# Antibody Fv mutations against a putative mannose-6-phosphate isomerase

Target, a putative mannose-6-phosphate isomerase from metagenomes: MEKIERRWGYEEILVNNEEYCCKILRIEKGKGCSYHYHPVKKETWIPWGGSIRVNIKGSEFILTEPYTLNPSTPHTFYGLTEGAILEISTHHDDNDLVRLKEDVYE

Starting Fv, numbered sequentially along each chain: VH: QVQLKQSDAELVKPGASVKISCKASGYTSNDFNIHWVKQKPEQGLDWIGYIISSYDLVKYNEKFKDKVTLTADKSSSTASMHLNSLTSEDSAVYFCKRDDIDTEYWGQGTTLTVSS VL: DILMTQSHKFMSTSVGDRVSITCKASQDIGDYLAWYQQKPGRSPKVLIYSASNRHTGVPDRFTGSGSGTDFTLTISNVQSEDLTDYFCQQVLDEHVTFGVGTKLELK

Predicted starting complex, target first:
């Protein structure tokens, strides 16, 4: 299992092959990722502990059930508490990214 | 360290075509994303489009889709922007930019002058 | 497209002063607004993201405020190096757009 450190916590990569990817996003309280989108990747976010606020193309809510992000849908998350998101997606490529704004800190 | 180096300034005549290049270095992979931005003298910025080399995926701002063609050469880690049918309105500084999850990198800009 | 309007192309100020640069969006963009600084001959550099958050290394004399449609970049205790161009950018969706910029110059 590969672990990738991030400014907001870390990612645990369970699998990333040419067809699909599964990650656990471990999110620190008061931290969030950049607001960005993936032109190609389709992903589903599944609540995996704690209370995580998400923003999807300007709509903000607490992630309480599976939510599917189609390609090119801007998104971010924020830890209201320490928590996690299980991310199931198509293949992840670091270059499949359009960054719109910085991480959120409080 | 990541660097984006753009081709030199161009002076061209109306009606001609031009290619502006952006070479990425300091990466461990030949794949990249490159965004292009237009800045007219003393004016704001216009987003042109982007290319993602691993998917041969190009997205254009509708405003530029008939003016611009974006290409990528993975073997040289170089993105190129081709502008056709040049007019004085195309005179601008053109920047390339790369997005990473935590930061962005900008090229130095390429000045294009279309003389009447 | 979302139109970003900076009503003043030029603004005059003095070193040590406080100046406020405004930007208006043609629709509600929440806090999806960035401010850029650009010095002559250089690429743009982000100053403010999410309308009010300073990018790493940006001096605290730069403050961003506003949400929805009306946004302000305030520079307190203006320094000589601050006499340059400032652009706002909306980042709500994939069709990002920029203001035309405001040039801050010596009075």
């Amino acid at each position: 299992m590969e672990k990738i450190e991030r400014r907001w916590g870390y990612e645990e990569i369970l699998v990333n092959n040419e067809e699909y990817c599964c990650k656990i996003l471990r999110i620190e309280k008061g931290k969030g990722c950049s607001y960005h989108y993936h032109p190609v990747k389709k992903e589903t976010w599944i609540p995996w502990g704690g209370s995580i606020r998400v923003n999807i193309k300007g709509s903000e809510f607490i992630l309480t059930e599976p939510y599917t992000l189609n390609p090119s849908t801007p998104h971010t998350f924020y830890g209201l508490t320490e928590g996690a998101i299980l991310e199931i997606s198509t293949h992840h490529d670091d270059n499949d990214l359009v960054r719109l704004k910085e991480d959120v800190y409080e | 360290q990541v660097q984006l180096k753009q081709s030199d300034a161009e002076l061209v005549k109306p009606g001609a075509s031009v290619k502006i290049s952006c070479k990425a270095s300091g990466y461990t992979s030949n794949d990249f994303n490159i965004h292009w931005v237009k800045q007219k003298p003393e004016q704001g910025l216009d987003w042109i489009g982007y290319i993602i080399s691993s998917y041969d995926l190009v997205k254009y701002n509708e405003k530029f889709k008939d003016k611009v063609t974006l290409t990528a050469d993975k073997s040289s880690s170089t993105a190129s922007m081709h502008l056709n049918s040049l007019t004085s309105e195309d005179s601008a500084v053109y920047f390339c930019k790369r997005d990473d999850i935590d930061t962005e990198y900008w090229g130095q800009g390429t000045t294009l002058t279309v003389s009447s | 497209d979302i139109l970003m309007t900076q009503s003043h192309k030029f603004m005059s100020t003095s070193v040590g002063d406080r100046v406020s640069i405004t930007c208006k969006a043609s629709q509600d963009i929440g806090d999806y607004l960035a401010w850029y600084q650009q010095k002559p001959g250089r690429s743009p550099k982000v100053l403010i993201y999410s309308a009010s958050n300073r990018h790493t290394g940006v001096p605290d004399r730069f403050t961003g405020s506003g949400s929805g449609t009306d946004f302000t970049l305030t520079i307190s205790n203006v320094q000589s190096e601050d006499l340059t161009d400032y652009f706002c950018q909306q980042v709500l969706d994939e069709h990002v757009t920029f203001g035309v910029g405001t040039k801050l110059e010596l009075k």

All structures and binding outcomes here are predictions from modelled interfaces, not measurements.

## Heavy-chain I52T

With heavy-chain I52T, the mutant was expected to bind more weakly than the working design, at this point the starting Fv. In CDR-H2, I52 had rested against the target's loop residues P39 and N95. The mutant could not be placed reliably on the target. Threonine is smaller and more polar, so it probably offered the proline ring less hydrophobic surface. The mutation was dropped.

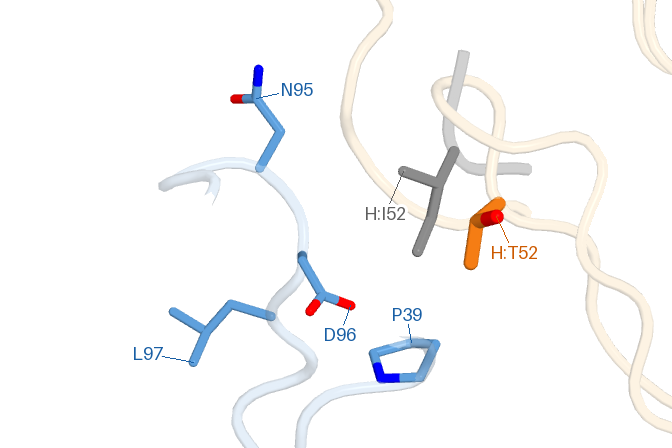
Heavy-chain I52T near target P39 and N95, with the old side chain gray, the new one orange and target residues blue. These views use one predicted model apiece and draw its polar contacts as dashes; the description keeps to bonds found in a majority of the models.

## Heavy-chain N33R

Heavy-chain N33R sharply weakened predicted affinity. N33, in CDR-H1, had hydrogen-bonded to the backbone of target N95, and with arginine no dependable complex emerged. Arginine can also donate hydrogen bonds, but its length and charge may have been too much so close to the target's main chain. The working design kept N33.

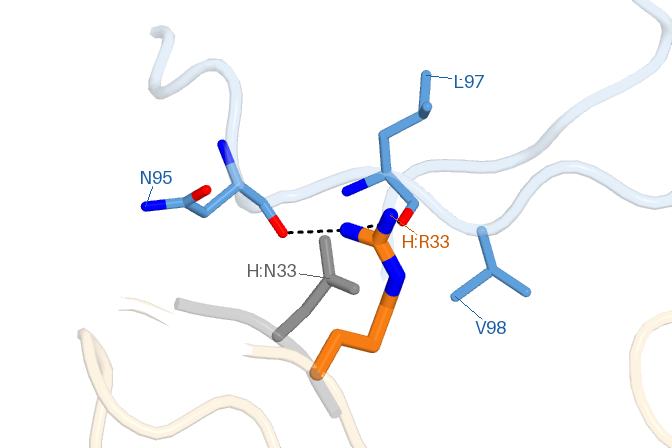
Heavy-chain N33R beside target N95, L97 and V98.

## Heavy-chain F32T/D99Y, light-chain L92Y

The modelled effect of heavy-chain F32T/D99Y with light-chain L92Y was a large drop in target engagement. Heavy-chain F32 (CDR-H1) had only grazed target N95, while heavy-chain D99 (CDR-H3) had lain against target R99 and hydrogen-bonded to its backbone. Light-chain L92 (CDR-L3) had used its own backbone to bond with target Y35.

The mutant's position on the target was uncertain. The new tyrosines may have crowded these close polar contacts, but no single mutation could be blamed. None was kept.

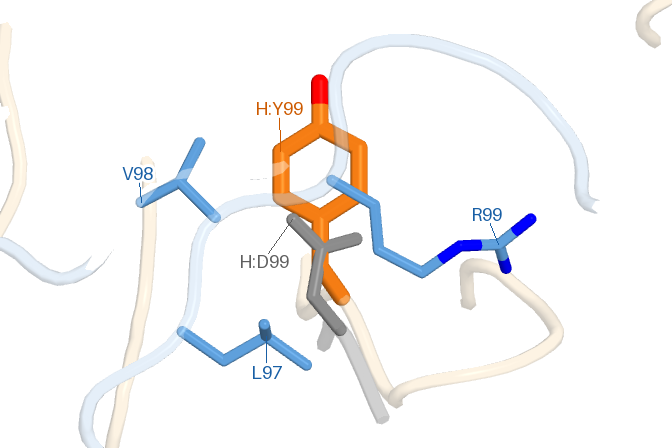
Heavy-chain D99Y with target L97, V98 and R99.

## Heavy-chain Y55N/T103D, light-chain Y32M

The mutant carrying heavy-chain Y55N/T103D and light-chain Y32M was predicted to bind far more weakly than the working design. Heavy-chain Y55 (CDR-H2) had covered target V40, D93 and D96, whereas heavy-chain T103 (CDR-H3) had hardly reached target R99. Light-chain Y32 (CDR-L1) had nestled against target Y35, G58 and K101 and hydrogen-bonded to target N55.

No trustworthy binding mode was found. Giving up both rings at once plausibly cost considerable packing, though the mutations' separate effects were unknown. The set was discarded.

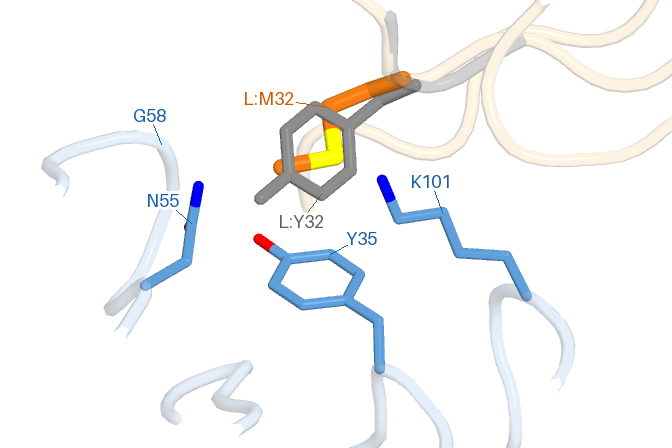
Light-chain Y32M among target Y35, N55, G58 and K101.

## Heavy-chain T103N, light-chain Y32D/V91T

Heavy-chain T103N with light-chain Y32D/V91T greatly reduced computed affinity. Heavy-chain T103 had been marginal, but light-chain Y32 and V91 (CDR-L3) had both pressed on target K101, with V91 also meeting target L100.

The model did not settle on a complex. Lysine has a greasy stem below its charged tip, so polar replacements may have suited this patch poorly, even with an aspartate available for pairing. The working design was unchanged.

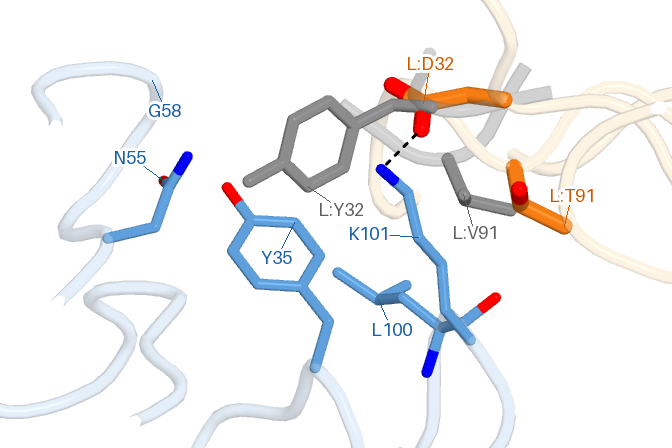
Light-chain Y32D/V91T with target Y35, N55, G58, L100 and K101.

## Heavy-chain D31Q/I52H, light-chain H55F

Predicted engagement fell steeply with heavy-chain D31Q/I52H and light-chain H55F. The backbone of heavy-chain D31 (CDR-H1) had hydrogen-bonded to target N95, and heavy-chain I52 had contacted target P39 and N95. Light-chain H55 (CDR-L2) had leaned on target E102 and hydrogen-bonded to it.

The mutant gave no convincing arrangement. Phenylalanine could not have supplied the histidine's hydrogen bond, and heavy-chain position 52 had again become more polar. Either might have contributed, and the whole set was dropped.

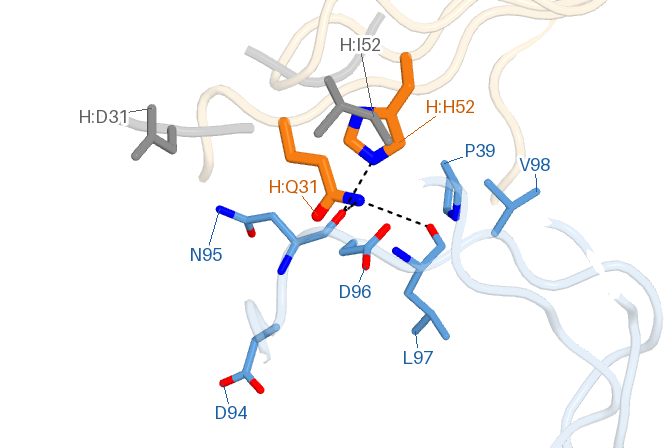
Heavy-chain D31Q/I52H near target P39, N95, D96 and L97.

## Heavy-chain D100Y

The heavy-chain D100Y mutant was expected to bind about as tightly as the working design. D100, in CDR-H3, had only brushed target L97 and R99, whereas the tyrosine packed against target V98.

Elsewhere, light-chain D93 and E94 gained salt bridges to target K57. Hydrogen bonds were lost from heavy-chain S54 to target D93, from heavy-chain R98 to target N95, and from heavy-chain D99 to the backbone of target R99. Gains and losses apparently cancelled, and D100 stayed.

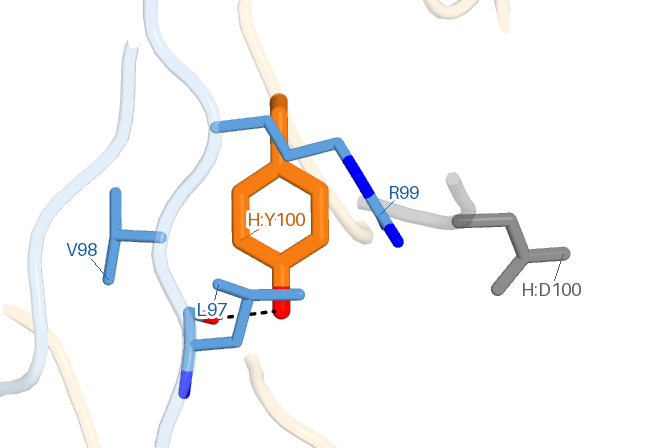
Heavy-chain D100Y near target L97, V98 and R99, with the old binder laid onto the new pose.

## Light-chain Y32F/S50D/E94R

Light-chain Y32F/S50D/E94R left predicted affinity about where it was. Light-chain F32 kept the packing on target Y35, G58 and K101 but, lacking a hydroxyl, lost the bond to target N55. In CDR-L2, S50D turned a hydrogen bond with target K101 into a salt bridge. In CDR-L3, R94 retained the glutamate's contact with target Y37, reached target S72 and P74, and hydrogen-bonded to the S72 backbone.

Set beside the methionine and aspartate mutants, this suggested that the ring at light-chain position 32 mattered more than its hydroxyl, although the companion mutations could have masked a cost. None was carried forward.

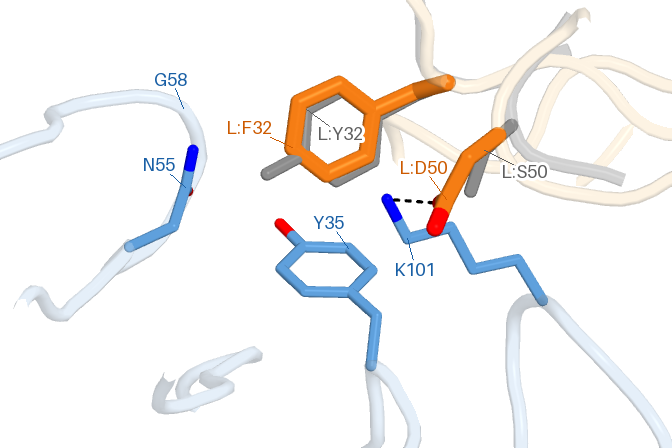
Light-chain Y32F/S50D with target Y35, N55, G58 and K101.

## Light-chain V91M

Light-chain V91M reduced modelled engagement relative to the working design. Methionine touched the same target residues as valine, L100 and K101, so the contacts did not explain the decline. A compact, branched hydrophobe may simply have fitted this strand better than a long, flexible one. V91 was retained.

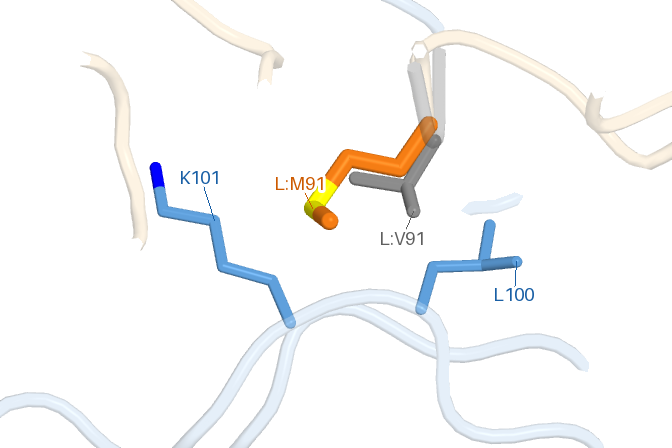
Light-chain V91M against target L100 and K101.

## Heavy-chain D102E, light-chain V91S/L92D

Much weaker binding was predicted for heavy-chain D102E with light-chain V91S/L92D. Heavy-chain D102 (CDR-H3) had made backbone hydrogen bonds to target R7 and R99 and packed on R7, while sitting near the like-charged target D103. Light-chain V91 had contacted target L100 and K101, and the light-chain L92 backbone had bonded to target Y35.

The complex could not be modelled with confidence. Glutamate preserved the possible repulsion, and the light-chain mutations stripped hydrophobic surface from CDR-L3. Their shares of the loss could not be separated, and all were discarded.

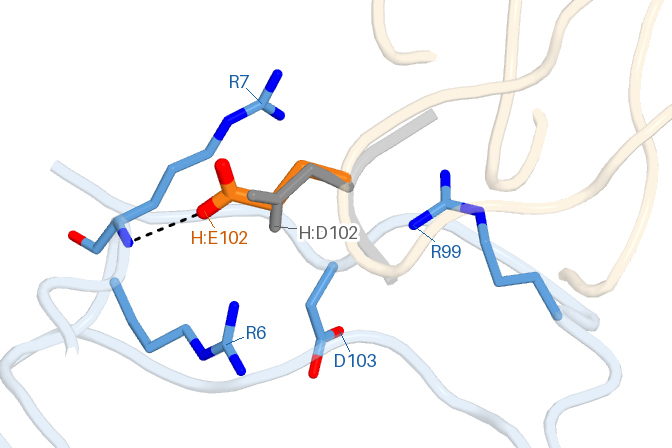
Heavy-chain D102E near target R6, R7, R99 and D103.

## Heavy-chain N33Q

Heavy-chain N33Q improved predicted affinity. Where asparagine had bonded to the backbone of target N95, glutamine, one methylene longer, bonded to the backbone of target L97.

The surroundings adjusted too. Heavy-chain D31 gained a side-chain hydrogen bond to target N95, heavy-chain S54 settled against N95, and heavy-chain L57 met target P39. Heavy-chain H35 left target V98, heavy-chain I52 left target P39, and S54 lost its bond to target D93. A little extra reach in a neutral amide seemed to seat this loop better, something the longer, charged arginine had not achieved. This mutant became the working design.

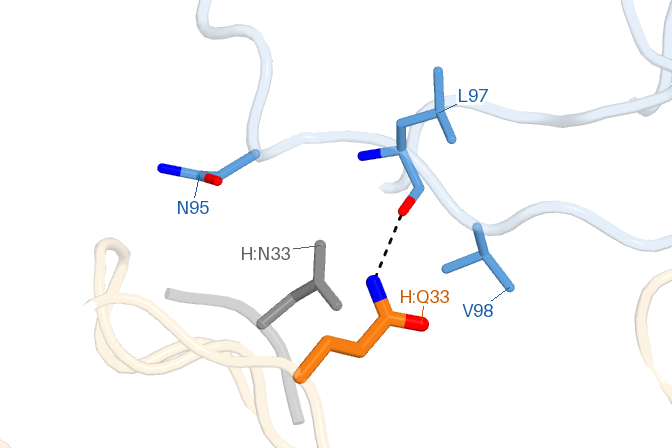
Heavy-chain N33Q beside target N95, L97 and V98.

## Light-chain L92H

Adding light-chain L92H lowered computed engagement far below that of the working design. Leucine's hydrogen bond to target Y35 had come from its backbone, which histidine shares, yet the mutant had no reliable placement. The side chain may have influenced how CDR-L3 presented that backbone, with a polar ring fitting poorly. The mutation was dropped.

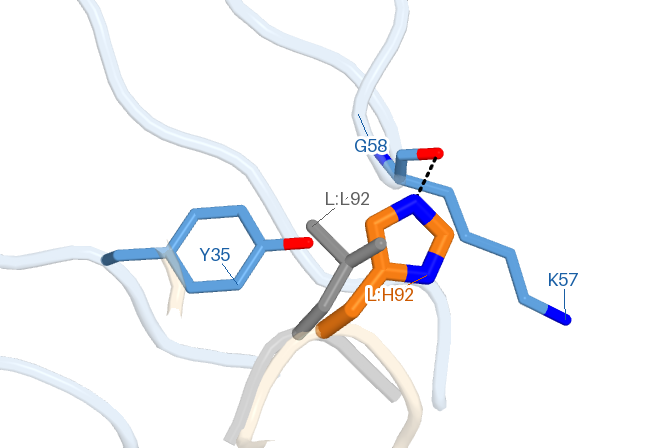
Light-chain L92H near target Y35, K57 and G58.

## Heavy-chain L57Y/K59Y, light-chain S50I

Heavy-chain L57Y/K59Y with light-chain S50I was expected to loosen binding relative to the working design. In CDR-H2, Y57 covered target P39 and V40 just as leucine had, and position 59 made no lasting contact as either lysine or tyrosine. Light-chain S50, by now only skimming target K101, became an isoleucine that packed on it.

Meanwhile, heavy-chain D31 lost its hydrogen bond to target N95. The added bulk may have shifted the Fv without buying enough in return. The set was not kept.

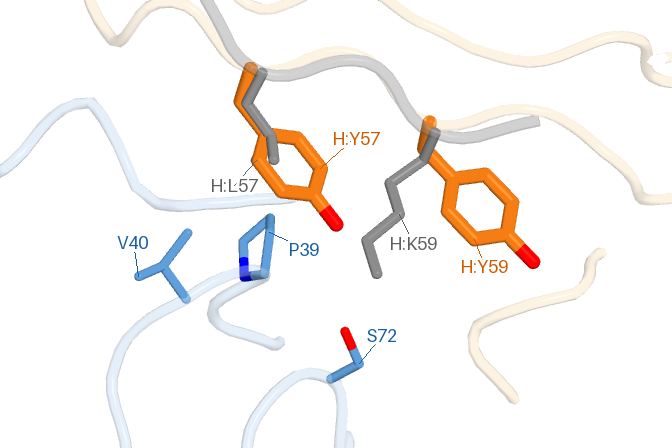
Heavy-chain L57Y/K59Y with target P39, V40 and S72.

## Heavy-chain Y55L/I101V, light-chain L92V

Heavy-chain Y55L/I101V with light-chain L92V strengthened predicted affinity. Heavy-chain L55 kept the tyrosine's packing on target D93 and D96 but no longer reached V40. Heavy-chain I101 (CDR-H3) had by now only glanced off target R7, R99 and E102, and valine stayed faintly in touch with the latter two. Light-chain V92 preserved the backbone bond to target Y35, and heavy-chain Y50 (CDR-H2) gained packing on target Y37.

Each replacement was smaller but still hydrophobic, which may have let the Fv settle more closely. No mutation could be credited alone, and all three entered the working design.

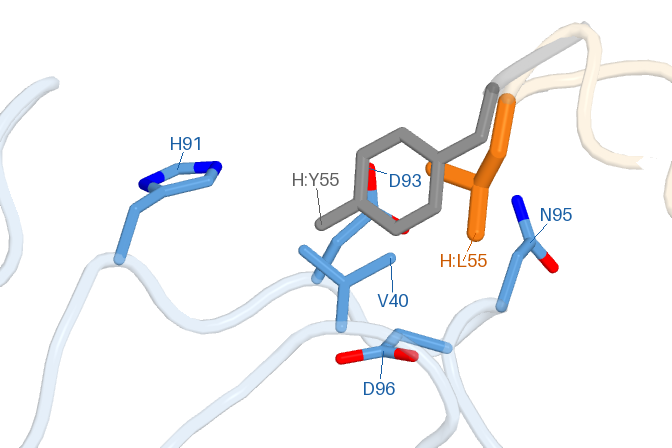
Heavy-chain Y55L near target V40, D93, N95 and D96.

## Heavy-chain D31S

With heavy-chain D31S, modelled engagement was comparable to that of the working design. Serine kept the hydrogen bond to target N95 and also rested against it. The contact therefore seemed to need a short polar partner rather than a negative charge. D31 was retained.

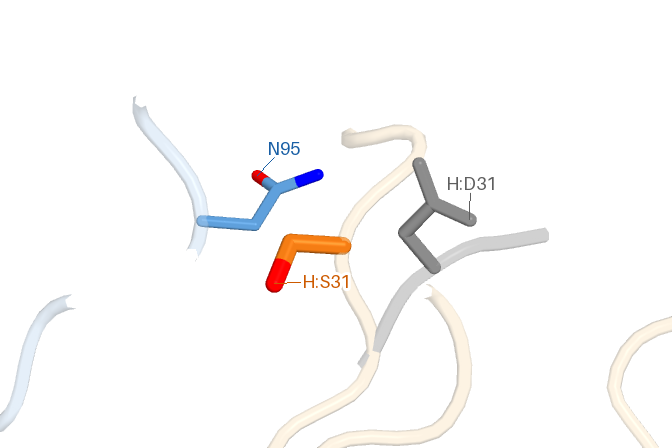
Heavy-chain D31S beside target N95.

## The final design

The best design carried heavy-chain N33Q/Y55L/I101V and light-chain L92V. It was predicted to bind far better than the starting Fv, and its interface was modelled with moderate confidence.

Final Fv: VH: QVQLKQSDAELVKPGASVKISCKASGYTSNDFQIHWVKQKPEQGLDWIGYIISSLDLVKYNEKFKDKVTLTADKSSSTASMHLNSLTSEDSAVYFCKRDDVDTEYWGQGTTLTVSS VL: DILMTQSHKFMSTSVGDRVSITCKASQDIGDYLAWYQQKPGRSPKVLIYSASNRHTGVPDRFTGSGSGTDFTLTISNVQSEDLTDYFCQQVVDEHVTFGVGTKLELK

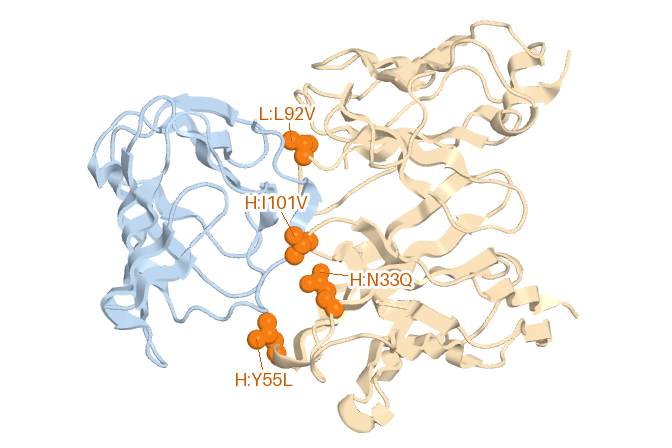
The final complex, with the target pale blue, the binder pale orange and side chains that differ from the start as orange spheres.

## What the predictions favored against this target

On the heavy-chain side, the predictions favored modest polar residues along the target's D93–L97 loop. Q33 bonded to the target L97 backbone, while S54 and either aspartate or serine at position 31 bonded to target N95. Hydrophobic side chains lay alongside: heavy-chain L55 on target D93 and D96, heavy-chain L57 on target P39 and V40, and heavy-chain Y50 across target Y37, P39 and V98, with a hydrogen bond to Y37. CDR-H3 made no firm contact in the final model.

On the light-chain side, they favored an aromatic ring at position 32 against target Y35, N55 and K101. Valine suited position 91, on target L100, and an aliphatic residue suited position 92, whose backbone bonded to target Y35. Acidic residues met the target's lysines, light-chain D31 pairing with K101 and light-chain E94 with K57. Framework light-chain Y49 added packing on target V104.

The clearest mutations to avoid, each predicted to weaken binding on its own, were heavy-chain N33R and I52T and light-chain V91M and L92H. Sets that removed the light-chain position 32 ring or made light-chain position 91 polar also fared badly, though the blame there could not be assigned. Overall, the predictions favored small size adjustments that preserved each position's chemistry, and extra bulk or an extra salt bridge did not by itself ensure a gain.